A binder for this site on the YlzJ-like protein of Paenibacillaceae faces a mixed chemical problem. Along one helix, greasy side chains that favor burial sit beside polar and charged ones that need partners when water is displaced, and a loop presents a tryptophan nearby. The binder is a nanobody, numbered sequentially along its chain, as is the target. Every structure and outcome here comes from computation, with no assay behind it.

Target sequence: MSNMHELKMAVTLEHHVVLTLEDGNSIVGLPKWGHRPEKVQIRTVEGAVWVMLEEIKHVTRIIPMQF

Starting nanobody: DVQLQASGGGSVQAGGSLRLSCVASQNISNIFGMGWYRQVPGSQRERVALIADGRIYYAGSVEGRFTISRDNAKNSIYLQMNNLKPEDSAVYYCRATDWGDYWGQGTQVTVSS

Folding the sequences together gives this model.
Amino acid sequence: MSNMHELKMAVTLEHHVVLTLEDGNSIVGLPKWGHRPEKVQIRTVEGAVWVMLEEIKHVTRIIPMQF
Amino acid sequence: DVQLQASGGGSVQAGGSLRLSCVASQNISNIFGMGWYRQVPGSQRERVALIADGRIYYAGSVEGRFTISRDNAKNSIYLQMNNLKPEDSAVYYCRATDWGDYWGQGTQVTVSS
Repeated sequence: MSNMHELKMAVTLEHHVVLTLEDGNSIVGLPKWGHRPEKVQIRTVEGAVWVMLEEIKHVTRIIPMQF
Repeated sequence: DVQLQASGGGSVQAGGSLRLSCVASQNISNIFGMGWYRQVPGSQRERVALIADGRIYYAGSVEGRFTISRDNAKNSIYLQMNNLKPEDSAVYYCRATDWGDYWGQGTQVTVSS
């Protein structure tokens, strides 16, 4: 699935994501839509970070497990 | 900009049924996600039912009792709530999300034992 589709799923289902960026760094957090479609907000444990969609190499959704 | 209007709440006895409606100000046929959330005073809002990417998701506490549906001709989604329990009492909100996140005004559901 495309990075966009995975982001839409994560925002809609309120899943955390791991974003692998083009520079090799990773960001982990809860994605939220902003005012513009070219970027997404990631709410991390250290605060909110805005990420341009073009900087994202891969999106991994963290799906909670129930016990 | 999508405006959502929720309605259909009310008071019923346990075991009863209600049907909530949410009307959108725009065509909903291509909106990625639409659904229902509820909130009891003093608690966080919880997801009840959701249509996203053609799939339907329910909270475990309502599965088998609630049914979400969409009527594109009326720009509406619905929540059929059967076998209602007192713990279902809450303010229910409809939500639409695509490249933005939009919420309707709540409609109160009160279930008495």

Initially, the binder's F32, L50, D53, Y57 and T97 rest against the target's helix, where R47 and R95 hydrogen-bond to the backbone. In CDR3, D98 pairs with target K8, and W99 lies against a patch that includes target W33. Each step applies one or more swaps to the incumbent, the best design so far.

## Step 1: position 58

With Y to H at position 58 in place, predicted binding is far stronger than for the starting design. This CDR2 tyrosine has no steady target contact, and the histidine only grazes target F67. More changes elsewhere: the binder's framework residues Y37 and R47 settle against target E14 and F67, respectively, while its L50 shifts from target T12 to L13. The smaller ring may let this face seat better. The variant becomes the incumbent.

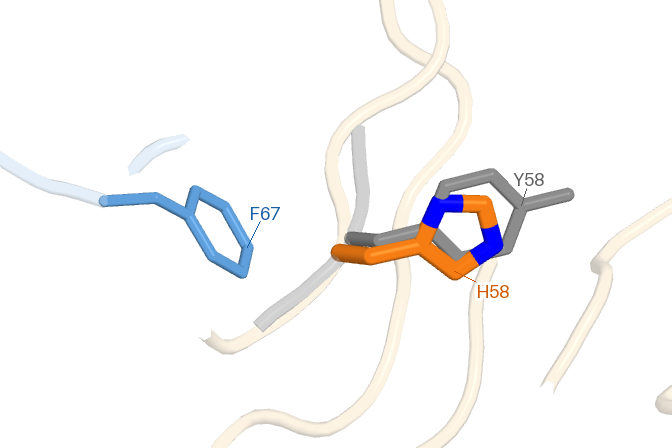
Y to H at position 58 beside target F67, with the old side chain gray, the new one orange and target residues blue. Dashes in these pictures mark polar contacts in a single prediction; some don't hold up in repeat predictions, and the text doesn't count them.

## Step 2: position 95

R to S at position 95 is flagged for a predicted affinity loss. The CDR3 arginine hydrogen-bonds to the backbone of target V11 and T12, whereas serine makes no steady contact, probably because it is too short. The binder's Y37 and L50 also lose packing, and new contacts from T97 and Y102 do not compensate. The swap is dropped.

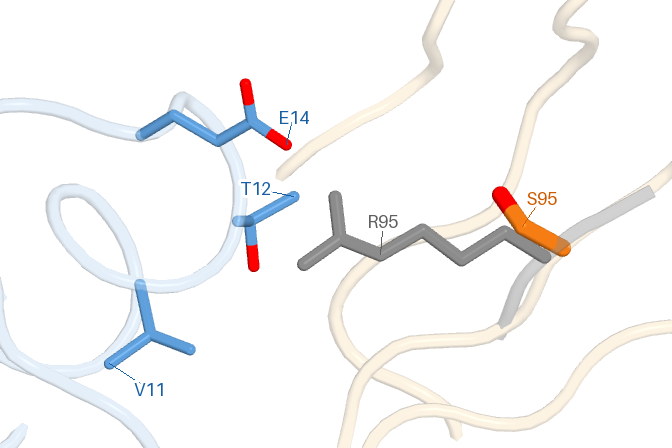
R to S at position 95, with target V11, T12 and E14.

## Step 3: positions 52, 58, 98 and 99

The verdict on A to L at position 52, H to Y at 58, D to E at 98 and W to Y at 99 is sharply reduced predicted binding. The complex cannot be placed reliably, so its contacts are unknown. The set undoes step 1 and enlarges a residue already against target T12 and L13, but no single swap can be blamed. The incumbent stays.

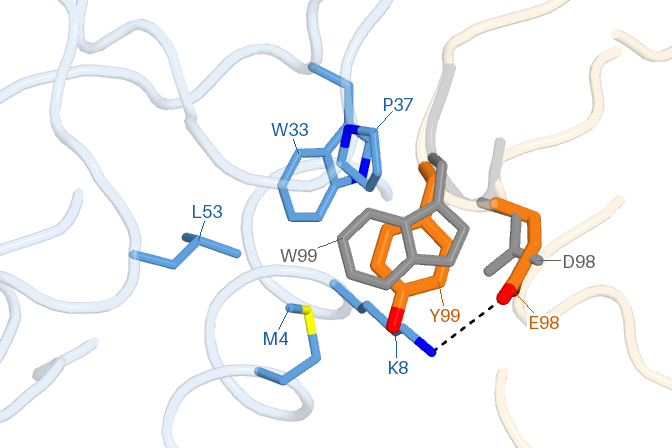
W to Y at position 99 and D to E at 98, with target M4, K8, W33, P37 and L53.

## Step 4: positions 51 and 95

Following I to P at position 51 and R to S at 95, the binder is predicted to bind far more weakly, with no trustworthy docking. Serine already costs binding alone. The binder's I51 only brushes target T12, but proline removes a backbone hydrogen-bond donor and could distort the start of CDR2. Neither swap is kept.

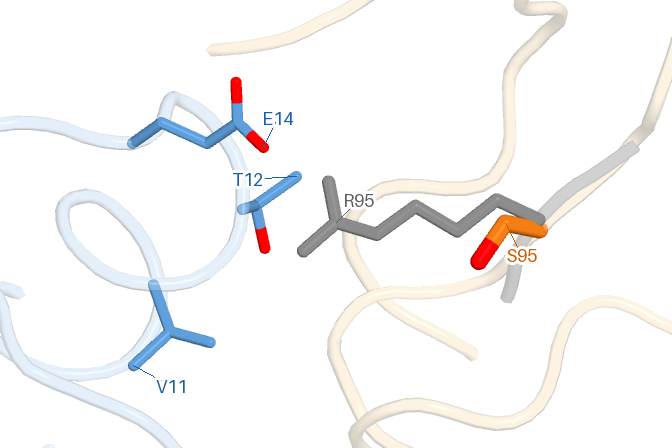
R to S at position 95, overlaid on the earlier pose, with target V11, T12 and E14.

## Step 5: positions 51, 57, 95 and 98

For I to D at position 51, Y to S at 57, R to S at 95 and D to L at 98, the takeaway is that predicted binding deteriorates severely. No dependable arrangement emerges. Together the swaps remove a ring from target L13 and F67, take away the arginine's hydrogen bonds and put a charge at a hydrophobic position. Their shares cannot be separated, and all are discarded.

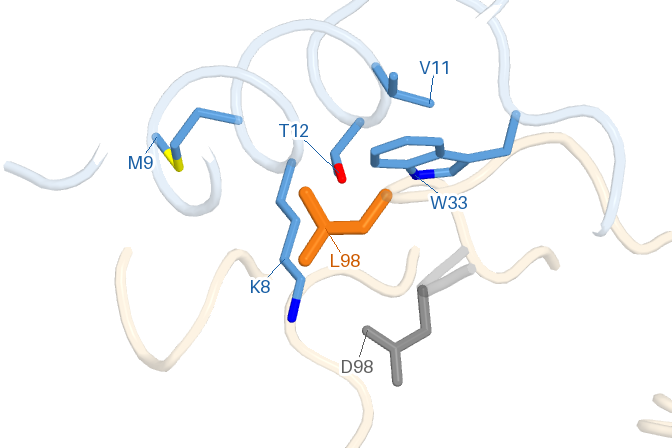
D to L at position 98, overlaid on the earlier pose, with target K8, M9, V11, T12 and W33.

## Step 6: positions 98 and 102

In a word, the predicted effect of D to S at position 98 with Y to N at 102 is neutral. Position 98 gives up its backbone hydrogen bond to target W33, and 102 stops packing on target H35. A new backbone bond from binder G100 to target G34, along with L50 returning to target T12, may offset these losses. The incumbent is unchanged.

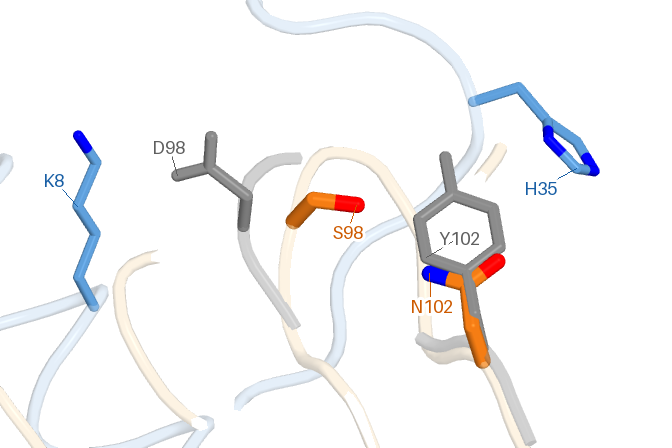
D to S at position 98 and Y to N at 102, with target K8 and H35.

## Step 7: positions 98 and 99

With D to E at position 98 and W to D at 99, modelled binding is stronger than for the incumbent. The tryptophan's packing on target M4, W33 and P37 disappears, and E98 only skims W33. Instead, D99 lies against target H35 and bonds to it backbone to backbone. The binder's Y102 also hydrogen-bonds to H35, and its D101 forms a salt bridge with target K32, although R95 comes near that same positive charge. CDR3 appears to exchange hydrophobic burial for polar pairing. Both swaps carry forward.

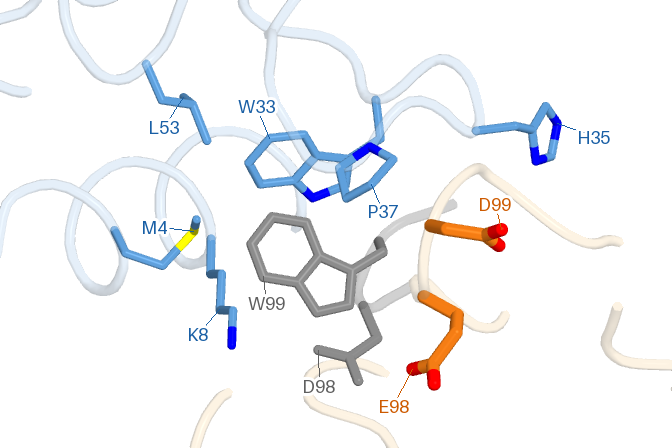
W to D at position 99 and D to E at 98, with target M4, K8, W33, H35, P37 and L53.

## Step 8: position 52

A to V at position 52 is flagged as making little difference to predicted affinity. Valine keeps alanine's contacts with target T12 and L13 and also reaches M9. Meanwhile, the binder's T97 gains packing on T12 and its F32 loses it. The extra bulk seems to fit without net benefit, and alanine stays.

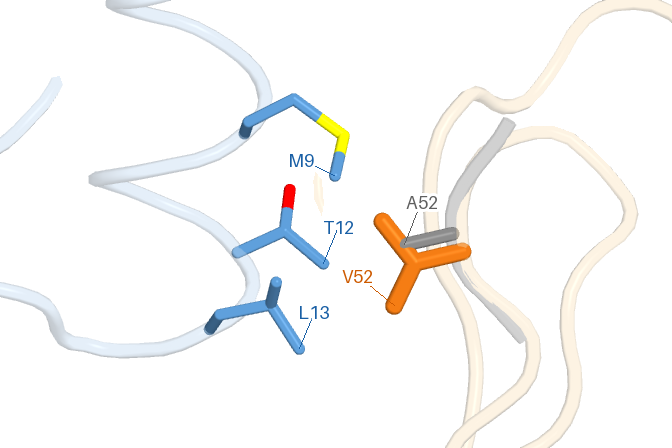
A to V at position 52, with target M9, T12 and L13.

## Step 9: positions 33, 55, 57 and 100

The computed verdict on G to P at position 33, R to N at 55, Y to F at 57 and G to N at 100 is greatly reduced binding. The model finds no convincing placement. Both binder glycines lightly touch the target, G33 at T12 and G100 at W33 and H35, so replacing them could crowd the interface or strain the loops. The cause is not isolated, and the set is dropped.

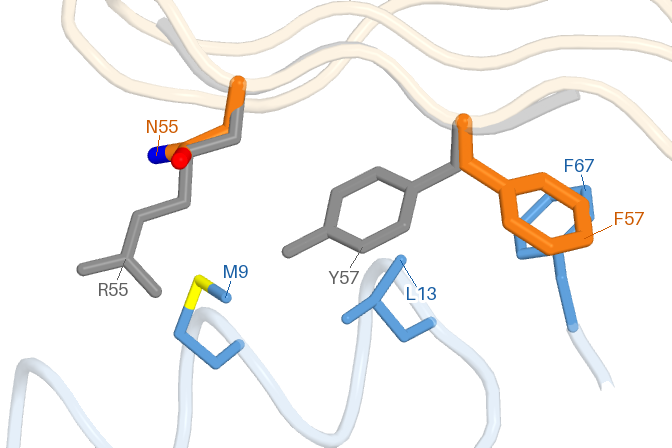
Y to F at position 57 and R to N at 55, overlaid on the earlier pose, with target M9, L13 and F67.

## Step 10: position 102

Following Y to T at position 102, the binder is expected to bind more weakly. This tyrosine at the end of CDR3 packs on target H35 and hydrogen-bonds to it. Threonine does neither, and the binder's D99 loses its hold on H35 too. Which change matters is unclear from this step alone. Tyrosine is retained.

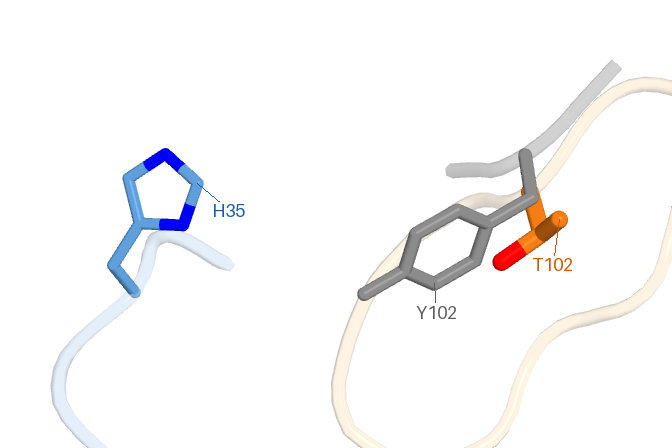
Y to T at position 102, with target H35.

## Step 11: position 102

The takeaway for Y to F at position 102 is that predicted binding holds steady. Phenylalanine forfeits the same contacts with target H35 as threonine, including those of binder D99, so these contacts do not explain the previous loss. Threonine's branched shape may suit the loop less well, since asparagine is also tolerated in step 6, albeit in a different background. The incumbent stands.

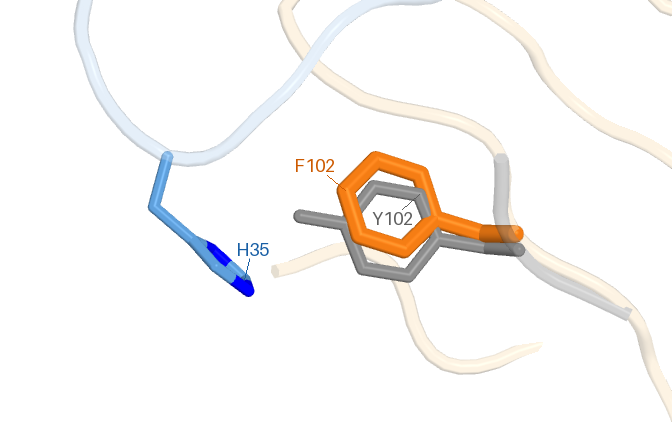
Y to F at position 102, with target H35.

## Step 12: position 57

Y to I at position 57 is, in short, far worse for predicted binding. The CDR2 tyrosine spans target L13 and F67, while isoleucine holds only L13. The binder's R55 also comes close to target R61, a like charge, and its F32 and Y102 each lose a contact. Hydrophobicity alone seems insufficient here without the reach of a ring. The swap is not kept.

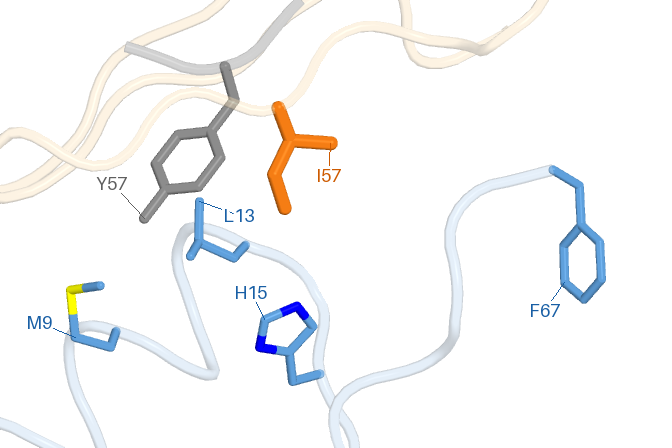
Y to I at position 57, with target M9, L13, H15 and F67.

## Step 13: positions 57, 95, 97 and 99

With Y to F at position 57, R to G at 95, T to H at 97 and D to E at 99, predicted binding is far weaker than for the incumbent. No reliable complex is obtained. Removing the binder's R95 and T97 takes away the side chains that hydrogen-bond to target V11 and T12, a plausible but unisolated cause. None of the swaps carries forward.

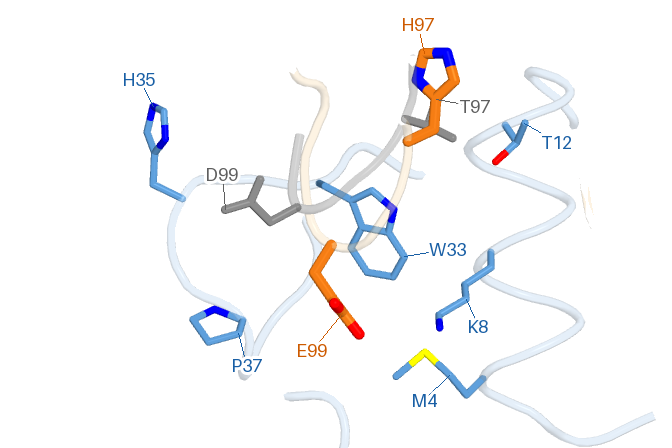
D to E at position 99 and T to H at 97, with target M4, K8, T12, W33, H35 and P37.

## Step 14: positions 33 and 53

G to D at position 33 with D to Y at 53 is flagged for a large predicted affinity loss. The binding geometry is unresolved. One swap adds a charge in CDR1 close to target T12, and the other replaces the small hydrogen-bond partner of target H5 with a bulky ring. Either could disrupt the fit, and both are dropped.

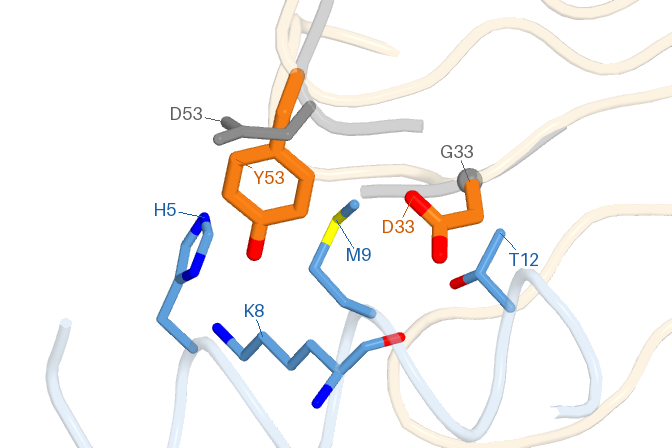
D to Y at position 53 and G to D at 33, overlaid on the earlier pose, with target H5, K8, M9 and T12.

## Step 15: positions 31, 52, 57 and 98

The verdict on I to L at position 31, A to V at 52, Y to F at 57 and E to D at 98 is improved predicted binding. The restored D98 forms a salt bridge with target K8 and a backbone hydrogen bond to target W33. Binder F57 still covers target L13 and F67, suggesting that the hydroxyl is dispensable. V52 keeps alanine's partners, and position 31 remains out of contact.

Elsewhere, the binder's R95 leaves the like charge of target K32, while its D99 loses the backbone bond to target H35. Better charge pairing may underlie the gain, but no swap can be credited alone. All four enter the incumbent.

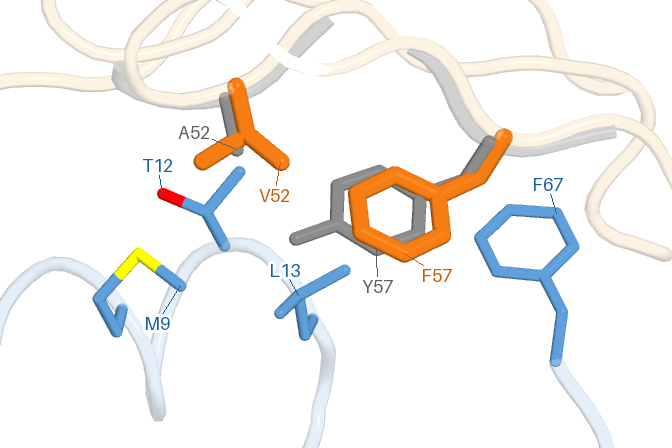
A to V at position 52 and Y to F at 57, with target M9, T12, L13 and F67.

## Step 16: position 57

Following F to S at position 57, modelled binding is far weaker. Serine reaches neither target L13 nor F67. The framework also loosens, with Y37 releasing target E14 and R47 losing its bond to the L13 backbone. Taken with the isoleucine result, this suggests that the ring steadies the whole neighboring patch. Phenylalanine stays.

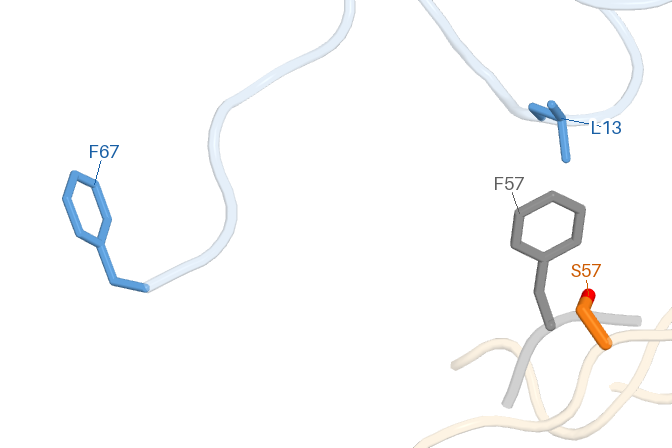
F to S at position 57, with target L13 and F67.

## Step 17: positions 57, 59, 95 and 97

For F to M at position 57, A to L at 59, R to M at 95 and T to G at 97, the takeaway is a steep deterioration in predicted binding. No credible pose remains. The incumbent's R95 now also forms a salt bridge with target E14, and methionine can supply neither that nor its hydrogen bonds. The ring at 57 and the hydroxyl at 97 go too, so the blame cannot be assigned. The set is discarded.

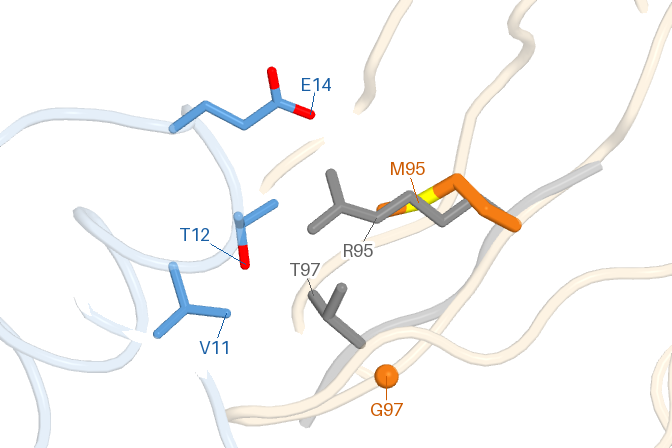
R to M at position 95 and T to G at 97, overlaid on the earlier pose, with target V11, T12 and E14.

## Step 18: positions 57, 99, 100 and 101

F to W at position 57, D to Y at 99, G to I at 100 and D to S at 101 are, in sum, far worse for predicted binding. The partners cannot be docked with confidence. The three CDR3 residues only brush target W33, so lost contacts there explain little. Added bulk at 57, 99 or 100 may be responsible. The incumbent remains.

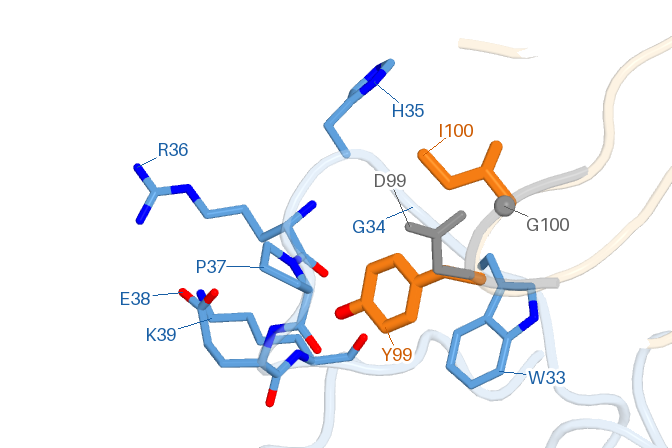
D to Y at position 99 and G to I at 100, overlaid on the earlier pose, with the target stretch from W33 to K39.

## Step 19: positions 32 and 101

With F to R at position 32 and D to E at 101, predicted binding is far weaker than for the incumbent. The CDR1 phenylalanine covers target H5, K8 and M9, whereas arginine lies against K8 and W33. Binder E101 pairs with target K32 but approaches the like-charged E14. The binder's D98 loses both its bonds, with D53 taking over target K8, and V52 slides off target L13. The interface appears to shift unfavorably, and neither swap is kept.

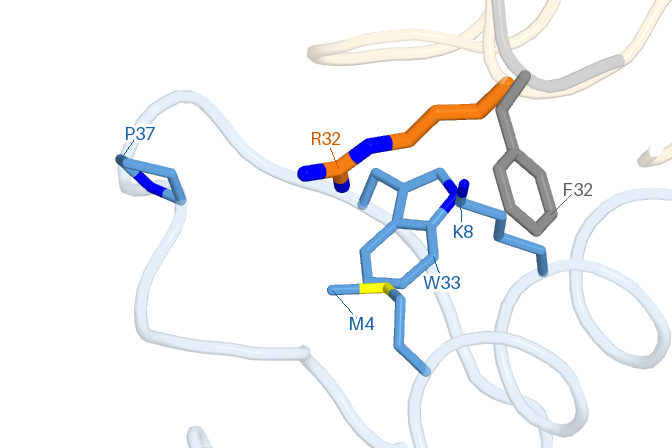
F to R at position 32, with the old binder overlaid on the new pose and target M4, K8, W33 and P37 drawn.

## The resulting design

The best design overall comes from step 15. It is predicted to bind far better than the start, with a confidently modelled interface. Its net swaps are I to L at position 31, A to V at 52, Y to F at 57, Y to H at 58 and W to D at 99.

Final nanobody: DVQLQASGGGSVQAGGSLRLSCVASQNISNLFGMGWYRQVPGSQRERVALIVDGRIFHAGSVEGRFTISRDNAKNSIYLQMNNLKPEDSAVYYCRATDDGDYWGQGTQVTVSS

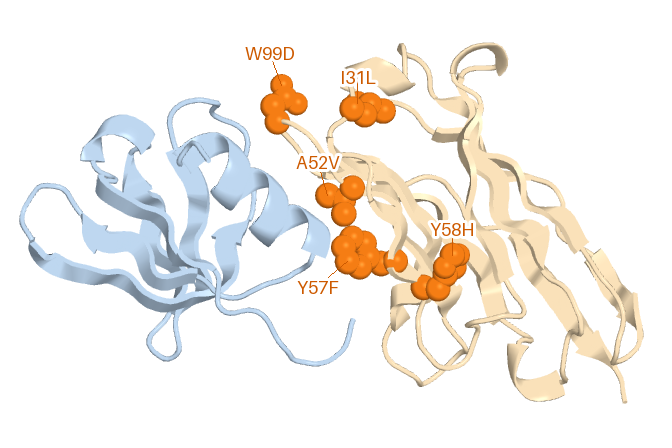
The final complex, with the target pale blue, the binder pale orange and side chains that differ from the start as orange spheres.

## What the target wants

The predictions favor phenylalanine or tyrosine at binder position 57, spanning target L13 and F67, with histidine beside it at 58. They also favor arginine at 95, which bonds to the backbone of target V11 and T12 and pairs with E14. Single swaps support these three choices.

The remaining preferences rest on modelled contacts and combined swaps. The binder's F32, L50 and a small nonpolar residue at 52 cover the helix. Its short polar residues D53, T97 and D98 meet target H5, T12 and K8, respectively, while framework Y37 and R47 hold target E14 and the L13 backbone. A large aromatic at binder position 99 appears unnecessary.

The predictions argue against isoleucine or serine at binder position 57, serine at 95 and threonine at 102. Less directly, they caution against replacing the binder's F32, G33 or G100, putting proline or charge at 51, and bringing like charges together across the interface.